# A Nanobody Against the ATP Synthase Alpha Subunit C-Terminal Domain

A glutamine near the start of the target chain stood out in the modelled site, accepting or donating hydrogen bonds with two nanobody side chains while lying against a third. It belonged to an ATP synthase alpha subunit C-terminal domain-containing protein from Alphaproteobacteria. All structures here were predicted, and all binding outcomes were computed from them rather than measured.

Target sequence: MKLELAQYREMAAFAQFGSDLDASTQKLLNRGSKLTELLKQKQFSPMTVAEQVISVFCGVRGYLDDIELKDIAQFESKIIEKCKSEKPEIIESISASGKLEEDTEKLLVEIINEFKKNLN

Starting nanobody: QVQLQESGGGLVQPGGSLRLSCAASGDIVITISMGWYRQAPGHQRELVAVKMDGGLTAYTESVKGRFTISRDNARKMVYLQMNSLKPEDTAVYYCNAEVFIIRNNPLLLEEYWGQGTQVTVSS

The two are predicted to dock like this:
Amino acid sequence: MKLELAQYREMAAFAQFGSDLDASTQKLLNRGSKLTELLKQKQFSPMTVAEQVISVFCGVRGYLDDIELKDIAQFESKIIEKCKSEKPEIIESISASGKLEEDTEKLLVEIINEFKKNLN
Amino acid sequence: QVQLQESGGGLVQPGGSLRLSCAASGDIVITISMGWYRQAPGHQRELVAVKMDGGLTAYTESVKGRFTISRDNARKMVYLQMNSLKPEDTAVYYCNAEVFIIRNNPLLLEEYWGQGTQVTVSS
Repeated sequence: MKLELAQYREMAAFAQFGSDLDASTQKLLNRGSKLTELLKQKQFSPMTVAEQVISVFCGVRGYLDDIELKDIAQFESKIIEKCKSEKPEIIESISASGKLEEDTEKLLVEIINEFKKNLN
Repeated sequence: QVQLQESGGGLVQPGGSLRLSCAASGDIVITISMGWYRQAPGHQRELVAVKMDGGLTAYTESVKGRFTISRDNARKMVYLQMNSLKPEDTAVYYCNAEVFIIRNNPLLLEEYWGQGTQVTVSS
């Protein structure tokens, strides 16, 4: 199983050889580190396909960018539980289709934004 | 099965422009990123530009300000607009995607490559 993102690895190599990184590259490397941590945790936690899709979506779309690495597992768990309790149709749609459909994505974005708003 | 198909390469004079296109097909669940690599004869393949699904981009230093990566998510396309081309940009350009797919049970992280399209910049 692949444990690291290919593009993240390539940009990290540039950082080792290069000068100062621009802001966009720094954000990409930060997001890559959050995604890498997320993928490592999945090796030890049984999750359904729908739960995995929700988790990876948070990482790819930058919702973990401001979450400390040590807190990612708790954030992931709480988002999944919020989906199950408030909008179980998200999990049902992903489980039935094996895809993240546009309407389901909108609902997921709403739940994530609501959850993050309450963290403050 | 995911497939990537590049197009848009060719011969151009220094200072000219080309637009590369890459079409992704197959059962992709989530795209992490799509990007462009290039390989000149006698050189290692190098990252040129990458665009993450969340909108973040990065470019190798030698192409900043000249190349622009963009995506059309509805058509599952990624583009590389190459302006102010130099002879040093001559290479085979490869589309790359890093994606999640479903195979038998869990989400799998997979990397896919196109076949490449030749870009030649010479007078």

Numbering runs sequentially along each chain rather than following an antibody scheme. The glutamine, target Q7, was met by binder S33, N96 and V50. Elsewhere, CDR1 and CDR3 covered a nonpolar patch around target V53 and V56, while CDR2 lay against target K27, L28 and R31. Each candidate carried one substitution in the running best, which at first was the starting nanobody.

## The nonpolar patch and its rim

With F100V in CDR3, the binder was expected to bind less tightly. The phenylalanine had rested on target L39 and V56, whereas valine only grazed V56. Binder L109 also lost its contact with target K2. Both side chains at position 100 were hydrophobic, so the likely problem was reach: valine was too short to span the two target residues.

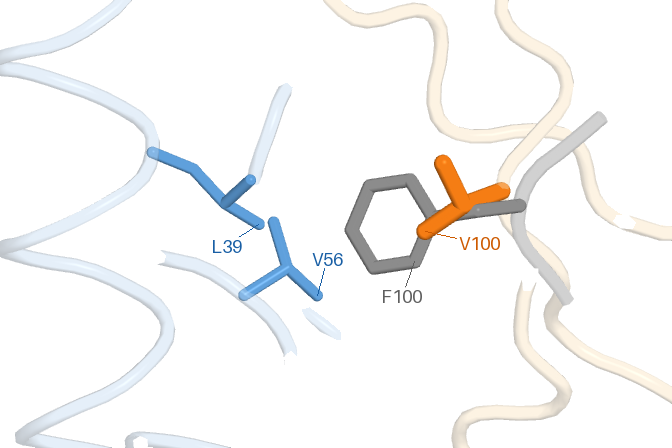
F100V beside target L39 and V56, with the old side chain in gray, the new one in orange and the target's residues in blue. In every panel, a dashed line is a polar contact in that particular model; the text goes by what most predictions agree on, which may be fewer bonds.

The predicted effect of T31D in CDR1 was to reduce binding. Threonine and aspartate each made only glancing contact with target V60, but their surroundings differed. Binder I30 came away from target F57 and V60, and binder I102 traded target G98 for Q52 and V53. Binder P106 gained a contact with target M1. A charge at the rim of a nonpolar patch may have disturbed the seating of the loops.

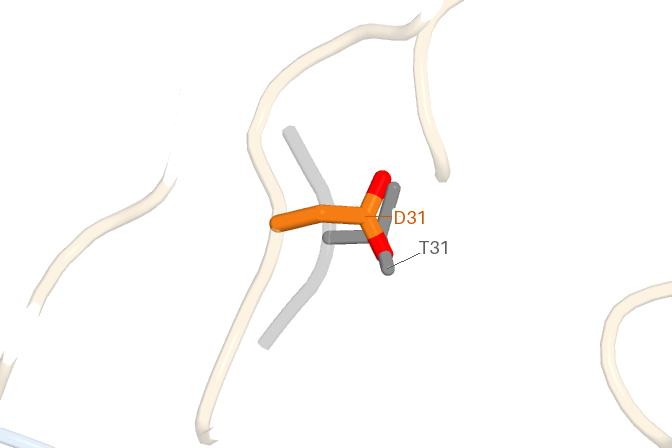
T31D, with no target residue close enough to be drawn.

## Around the target's N-terminal segment

The E98L candidate, altered in CDR3, was predicted to perform on par with the running best, which stayed in place. Glutamate had formed a salt bridge with target K2, lain against L5 and A6, and hydrogen-bonded to the A6 backbone. Leucine merely brushed target Q7, and binder V50 and L109 lost their contacts with Q7 and K2, respectively. The contacts did not explain why this cost so little, although a buried carboxylate can give up as much in lost hydration as it earns.

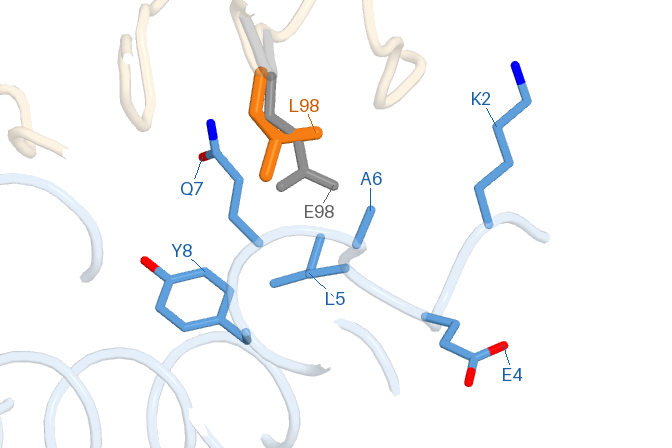
E98L with target K2, E4, L5, A6, Q7 and Y8.

A58Y in CDR2 left the binder's modelled hold on the target looser than that of the running best. Alanine had fitted against both target M11 and T25. Tyrosine kept only M11, and framework residue L47 of the binder lost its own contact with that methionine. Binder L109 also parted from target K2. The ring was probably too bulky for a place where the two proteins approached closely.

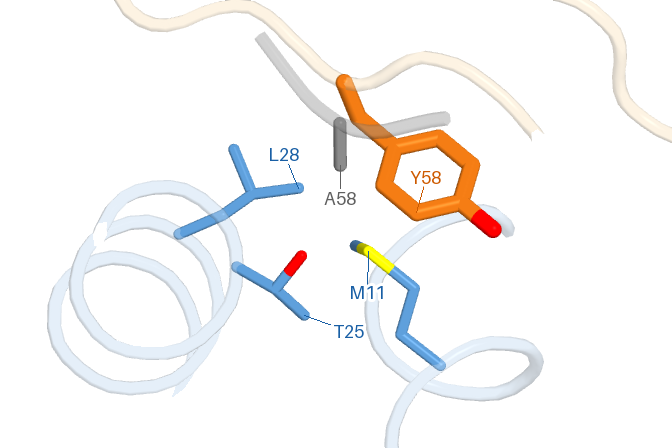
A58Y with target M11, T25 and L28.

## The CDR3 loop

Between the running best and the F100Y candidate, the predicted better binder was the running best. Tyrosine stayed on target V56 but gave up L39, and binder I30 lost target V60. The added hydroxyl found no hydrogen-bond partner on the target and may have displaced the ring. Valine and tyrosine had now both lost L39, suggesting that this position needed length and a nonpolar tip together.

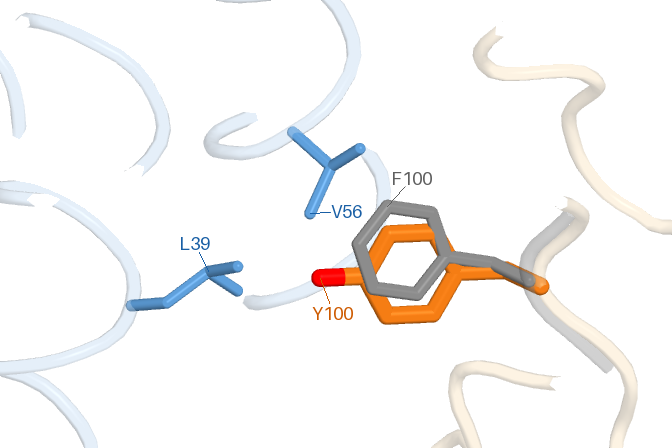
F100Y with target L39 and V56.

With L107S, the binder was expected to hold the target less tightly. Leucine had lain against target Q52 and V53 while its backbone hydrogen-bonded to Q52. Serine barely reached target V49 and Q52, and the hydrogen bond disappeared. Binder F100 shifted from target L39 toward Q52 and V53, and binder I32 picked up V60. The leucine thus appeared both to cover nonpolar surface and to help position the loop.

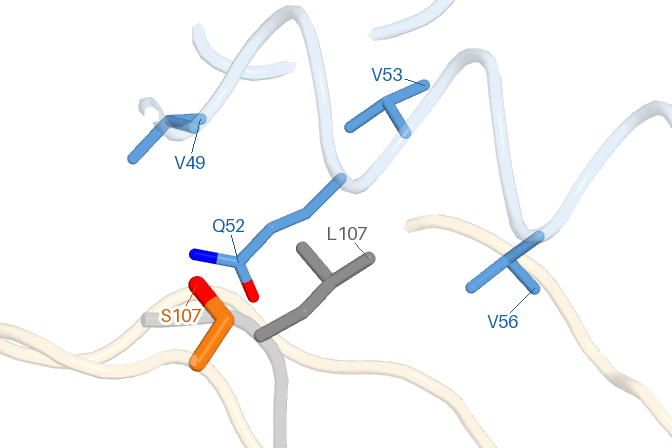
L107S with target V49, Q52, V53 and V56.

L109Q left predicted binding essentially as it was and was not carried forward. Leucine had leaned on target K2 and L5, whereas glutamine lay against L3 and hydrogen-bonded to the backbone of E4. Loop segments often expose backbone groups that an amide can use, and the new bond plausibly offset the lost nonpolar contact.

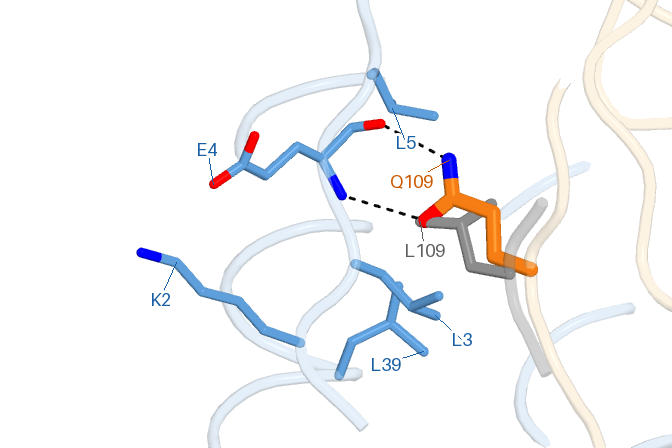
L109Q with target K2, L3, E4, L5 and L39.

The L109R candidate was computed to perform about as well as the running best, which was retained. Arginine exchanged the leucine's contacts with target K2 and L5 for a hydrogen bond to the K2 backbone, and binder E98 no longer rested on target A6. Nonpolar, neutral polar and positive side chains had all served similarly here, probably because the target's N-terminal loop offered several ways to make contact.

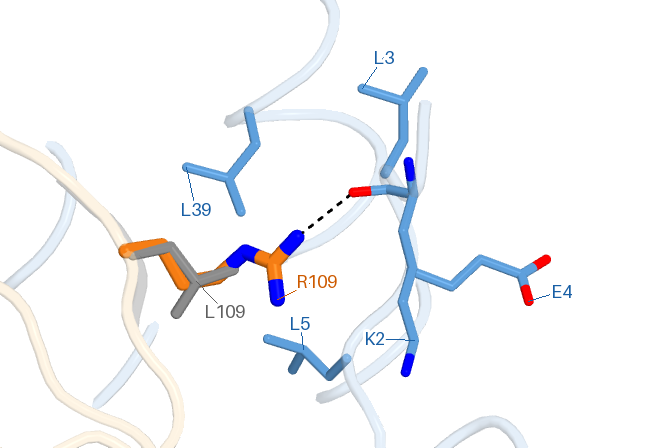
L109R with target K2, L3, E4, L5 and L39.

## The helical faces under CDR1 and CDR2

I30V in CDR1 loosened the predicted grip relative to the running best. Isoleucine had nestled among target V53, V56, F57 and V60. Valine, one carbon smaller, retained only V56 and V60, although binder I32 also came to rest on V60. The extra carbon was evidently useful in reaching across this hydrophobic surface, so even a conservative substitution carried a cost.

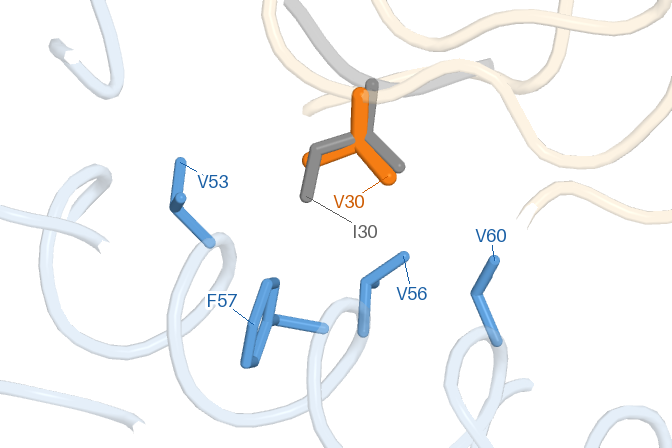
I30V with target V53, V56, F57 and V60.

Of the running best and the L56R candidate, altered in CDR2, the running best was by far the better predicted binder. Leucine had sat against target K27, L28 and R31, where the hydrocarbon stems of the two basic residues could extend the nonpolar surface of L28. With arginine, the complex could not be modelled with confidence, so no new contacts could be assigned. Repulsion from K27 and R31, together with loss of the leucine's fit, was a plausible cause.

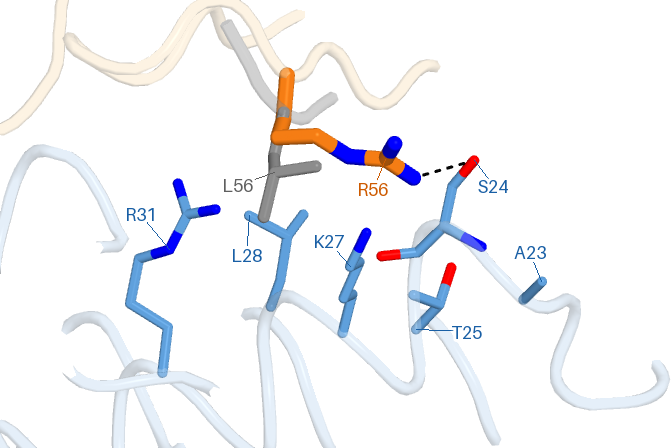
L56R with target A23, S24, T25, K27, L28 and R31.

## Charged and polar groups across the interface

With E98G, the binder was expected to bind more weakly. Glycine lost the glutamate's interactions with target K2, L5 and A6 and was left only just in reach of Q7. Binder L107 left target V53, binder L109 moved from target K2 to L39, and binder D53 gained packing on target R61. Since leucine had been tolerated without the salt bridge, lost charge alone was an unlikely explanation. Glycine more probably left a gap or made the base of CDR3 too flexible.

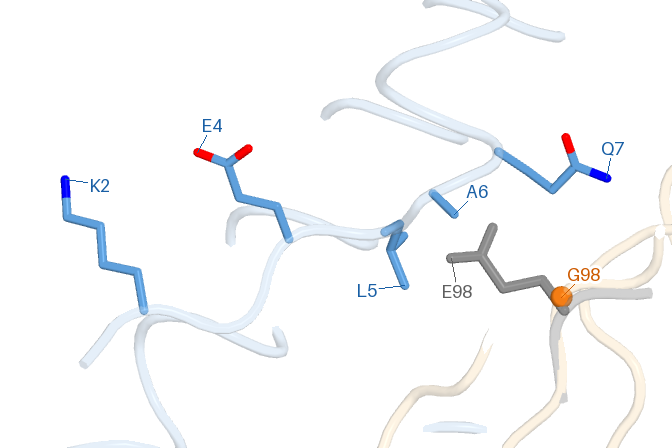
E98G with target K2, E4, L5, A6 and Q7.

The computed effect of D53N in CDR2 was a large reduction in binding. Aspartate had rested on target V60 and formed a salt bridge with R61. Asparagine touched both residues and still hydrogen-bonded to R61, while binder I32 gained V60. Because the two side chains are nearly identical in shape, the result pointed to the negative charge, which suited a region containing target R31 and R61.

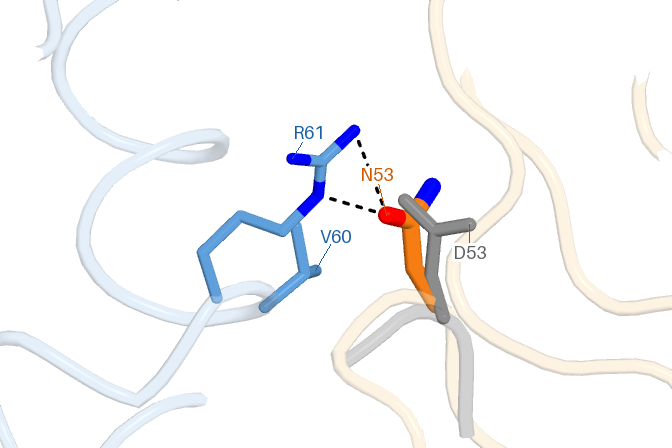
D53N with target V60 and R61.

The M34E candidate, altered in CDR1, was predicted to outperform the running best and took its place. Methionine had made no consistent target contact, and glutamate only skimmed target Q7. Elsewhere, binder E98 gained a hydrogen bond to the Q7 backbone, binder D53 gained a backbone hydrogen bond with target R31, and binder V50 reached target L28. Binder I30 lost target V53. The benefit seemed indirect, perhaps arising from a small change in how the nanobody sat.

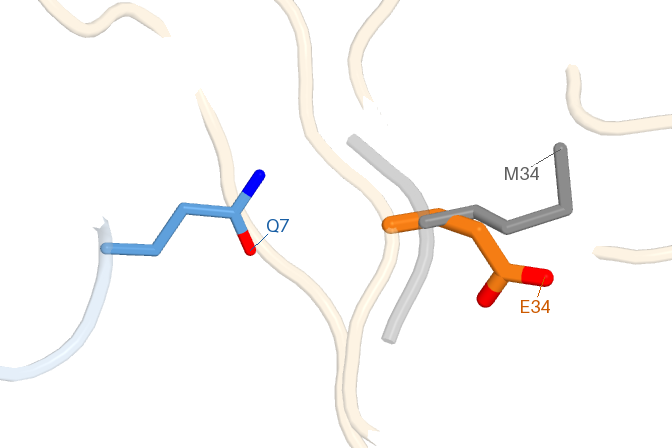
M34E with target Q7.

E34Y, made in this new background, left the modelled hold looser than that of the running best. Tyrosine, like glutamate, scarcely met target Q7. Binder I30 regained target V53 and binder D53 rested on target V60, but binder V50 lost target L28. These exchanges gave no clear explanation, although glutamate had now been favored over two less polar side chains. E34 was kept.

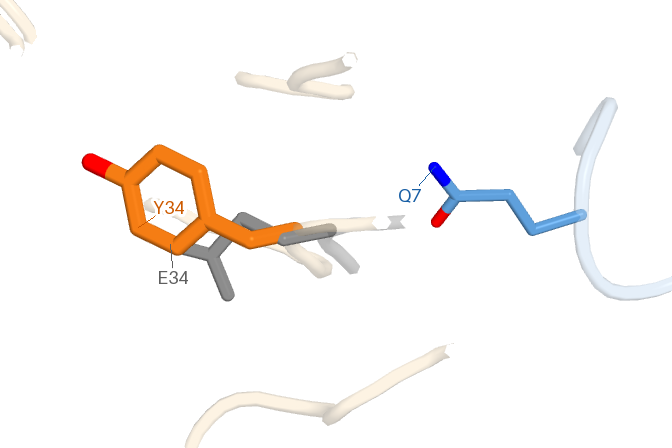
E34Y with target Q7.

## The interface edge and its neighboring contacts

Between the running best and the P106R candidate, altered in CDR3, the predicted better binder was the candidate, which became the running best with M34E + P106R. Proline and arginine both made only marginal contact with target V49, and no salt bridge appeared. The one gain was distant, where binder I30 reached target L100. Removing proline's backbone constraint may have let the loop settle differently, but the contacts did not establish a cause.

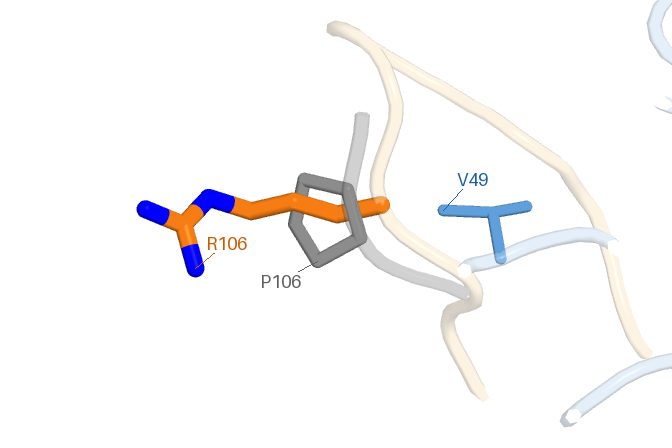
P106R with target V49.

With L56N added, the binder was expected to bind less tightly. The leucine's close fit against target K27, L28 and R31 gave way to faint contact with those residues and S24. Binder M52 lost target R31, and binder I30 and I32 lost target L100 and L5, respectively. Binder D53 regained a salt bridge with target R61, which had lapsed in the running best, but this did not compensate. A neutral polar residue had now fared worse here as well as a positive one, implying that leucine's nonpolar fit mattered in itself.

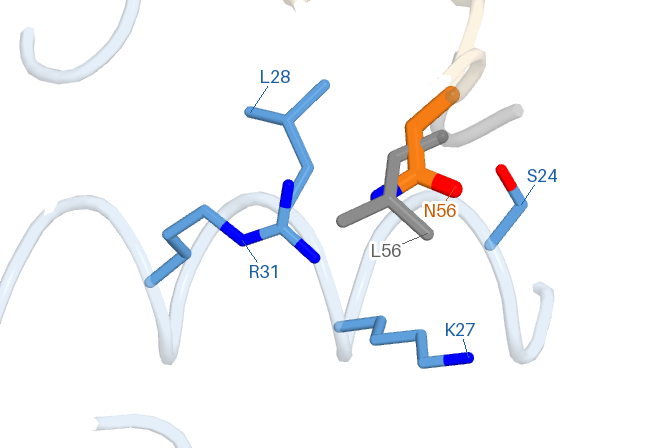
L56N with target S24, K27, L28 and R31.

E98D left predicted binding much as it was, and the running best stood. In this background, glutamate lay against target L5 and A6 and hydrogen-bonded to the backbones of A6 and Q7. The shorter aspartate kept the L5 contact and the A6 bond, while binder N96 gained a backbone hydrogen bond with target Q7. That new bond may have made up for the one lost.

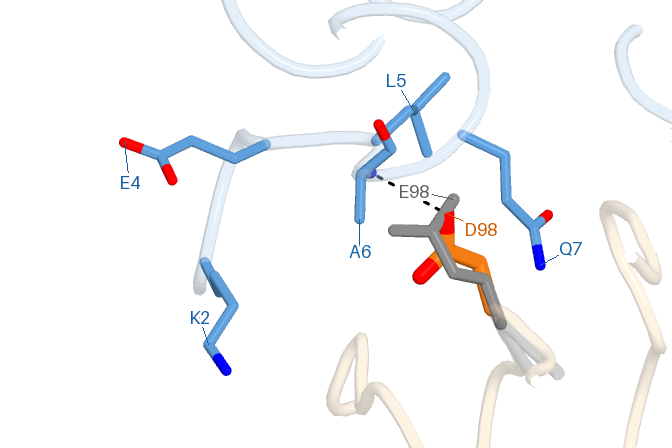
E98D with target K2, E4, L5, A6 and Q7.

## What the target asked of a binder

The best design overall carried M34E + P106R. It was predicted to bind far better than the starting nanobody, and its interface was modelled with confidence.

Final nanobody: QVQLQESGGGLVQPGGSLRLSCAASGDIVITISEGWYRQAPGHQRELVAVKMDGGLTAYTESVKGRFTISRDNARKMVYLQMNSLKPEDTAVYYCNAEVFIIRNNRLLLEEYWGQGTQVTVSS

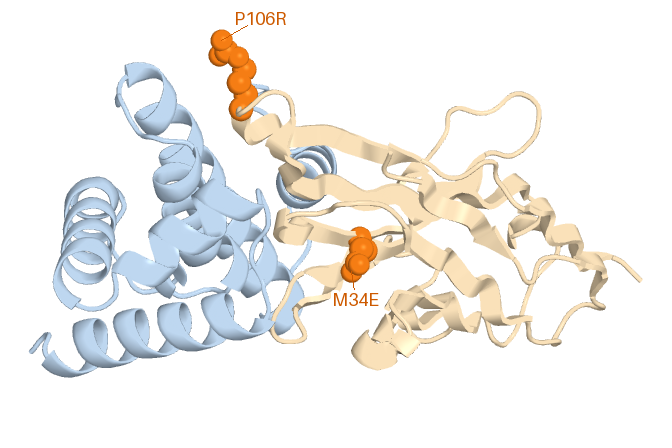
The whole final complex, with the target in pale blue, the binder in pale orange and the side chains that differ from the start as orange spheres.

The predictions favored well-fitted hydrophobic side chains at four binder positions: I30 on target V56, F57 and V60; F100 across target L39 and V56; L107 against target Q52 and V53; and L56 against target K27, L28 and R31. They also favored a small residue at binder position 58 and a negative charge at position 53, near target R61, even though the final model lacked that salt bridge. Binder S33 and N96 hydrogen-bonded to target Q7 in both the starting and final models, but neither was tested by substitution.

Glutamate at binder position 34 and arginine at position 106 were preferred despite hardly touching the target. Position 109 accepted leucine, glutamine or arginine, and position 98 accepted glutamate, aspartate or leucine. The predictions argued against glycine at 98, aspartate at 31, tyrosine at 34, 58 or 100, and smaller side chains on the nonpolar patch. Most strongly, they disfavored removing the negative charge at 53 or placing arginine at 56, beside the target's basic residues.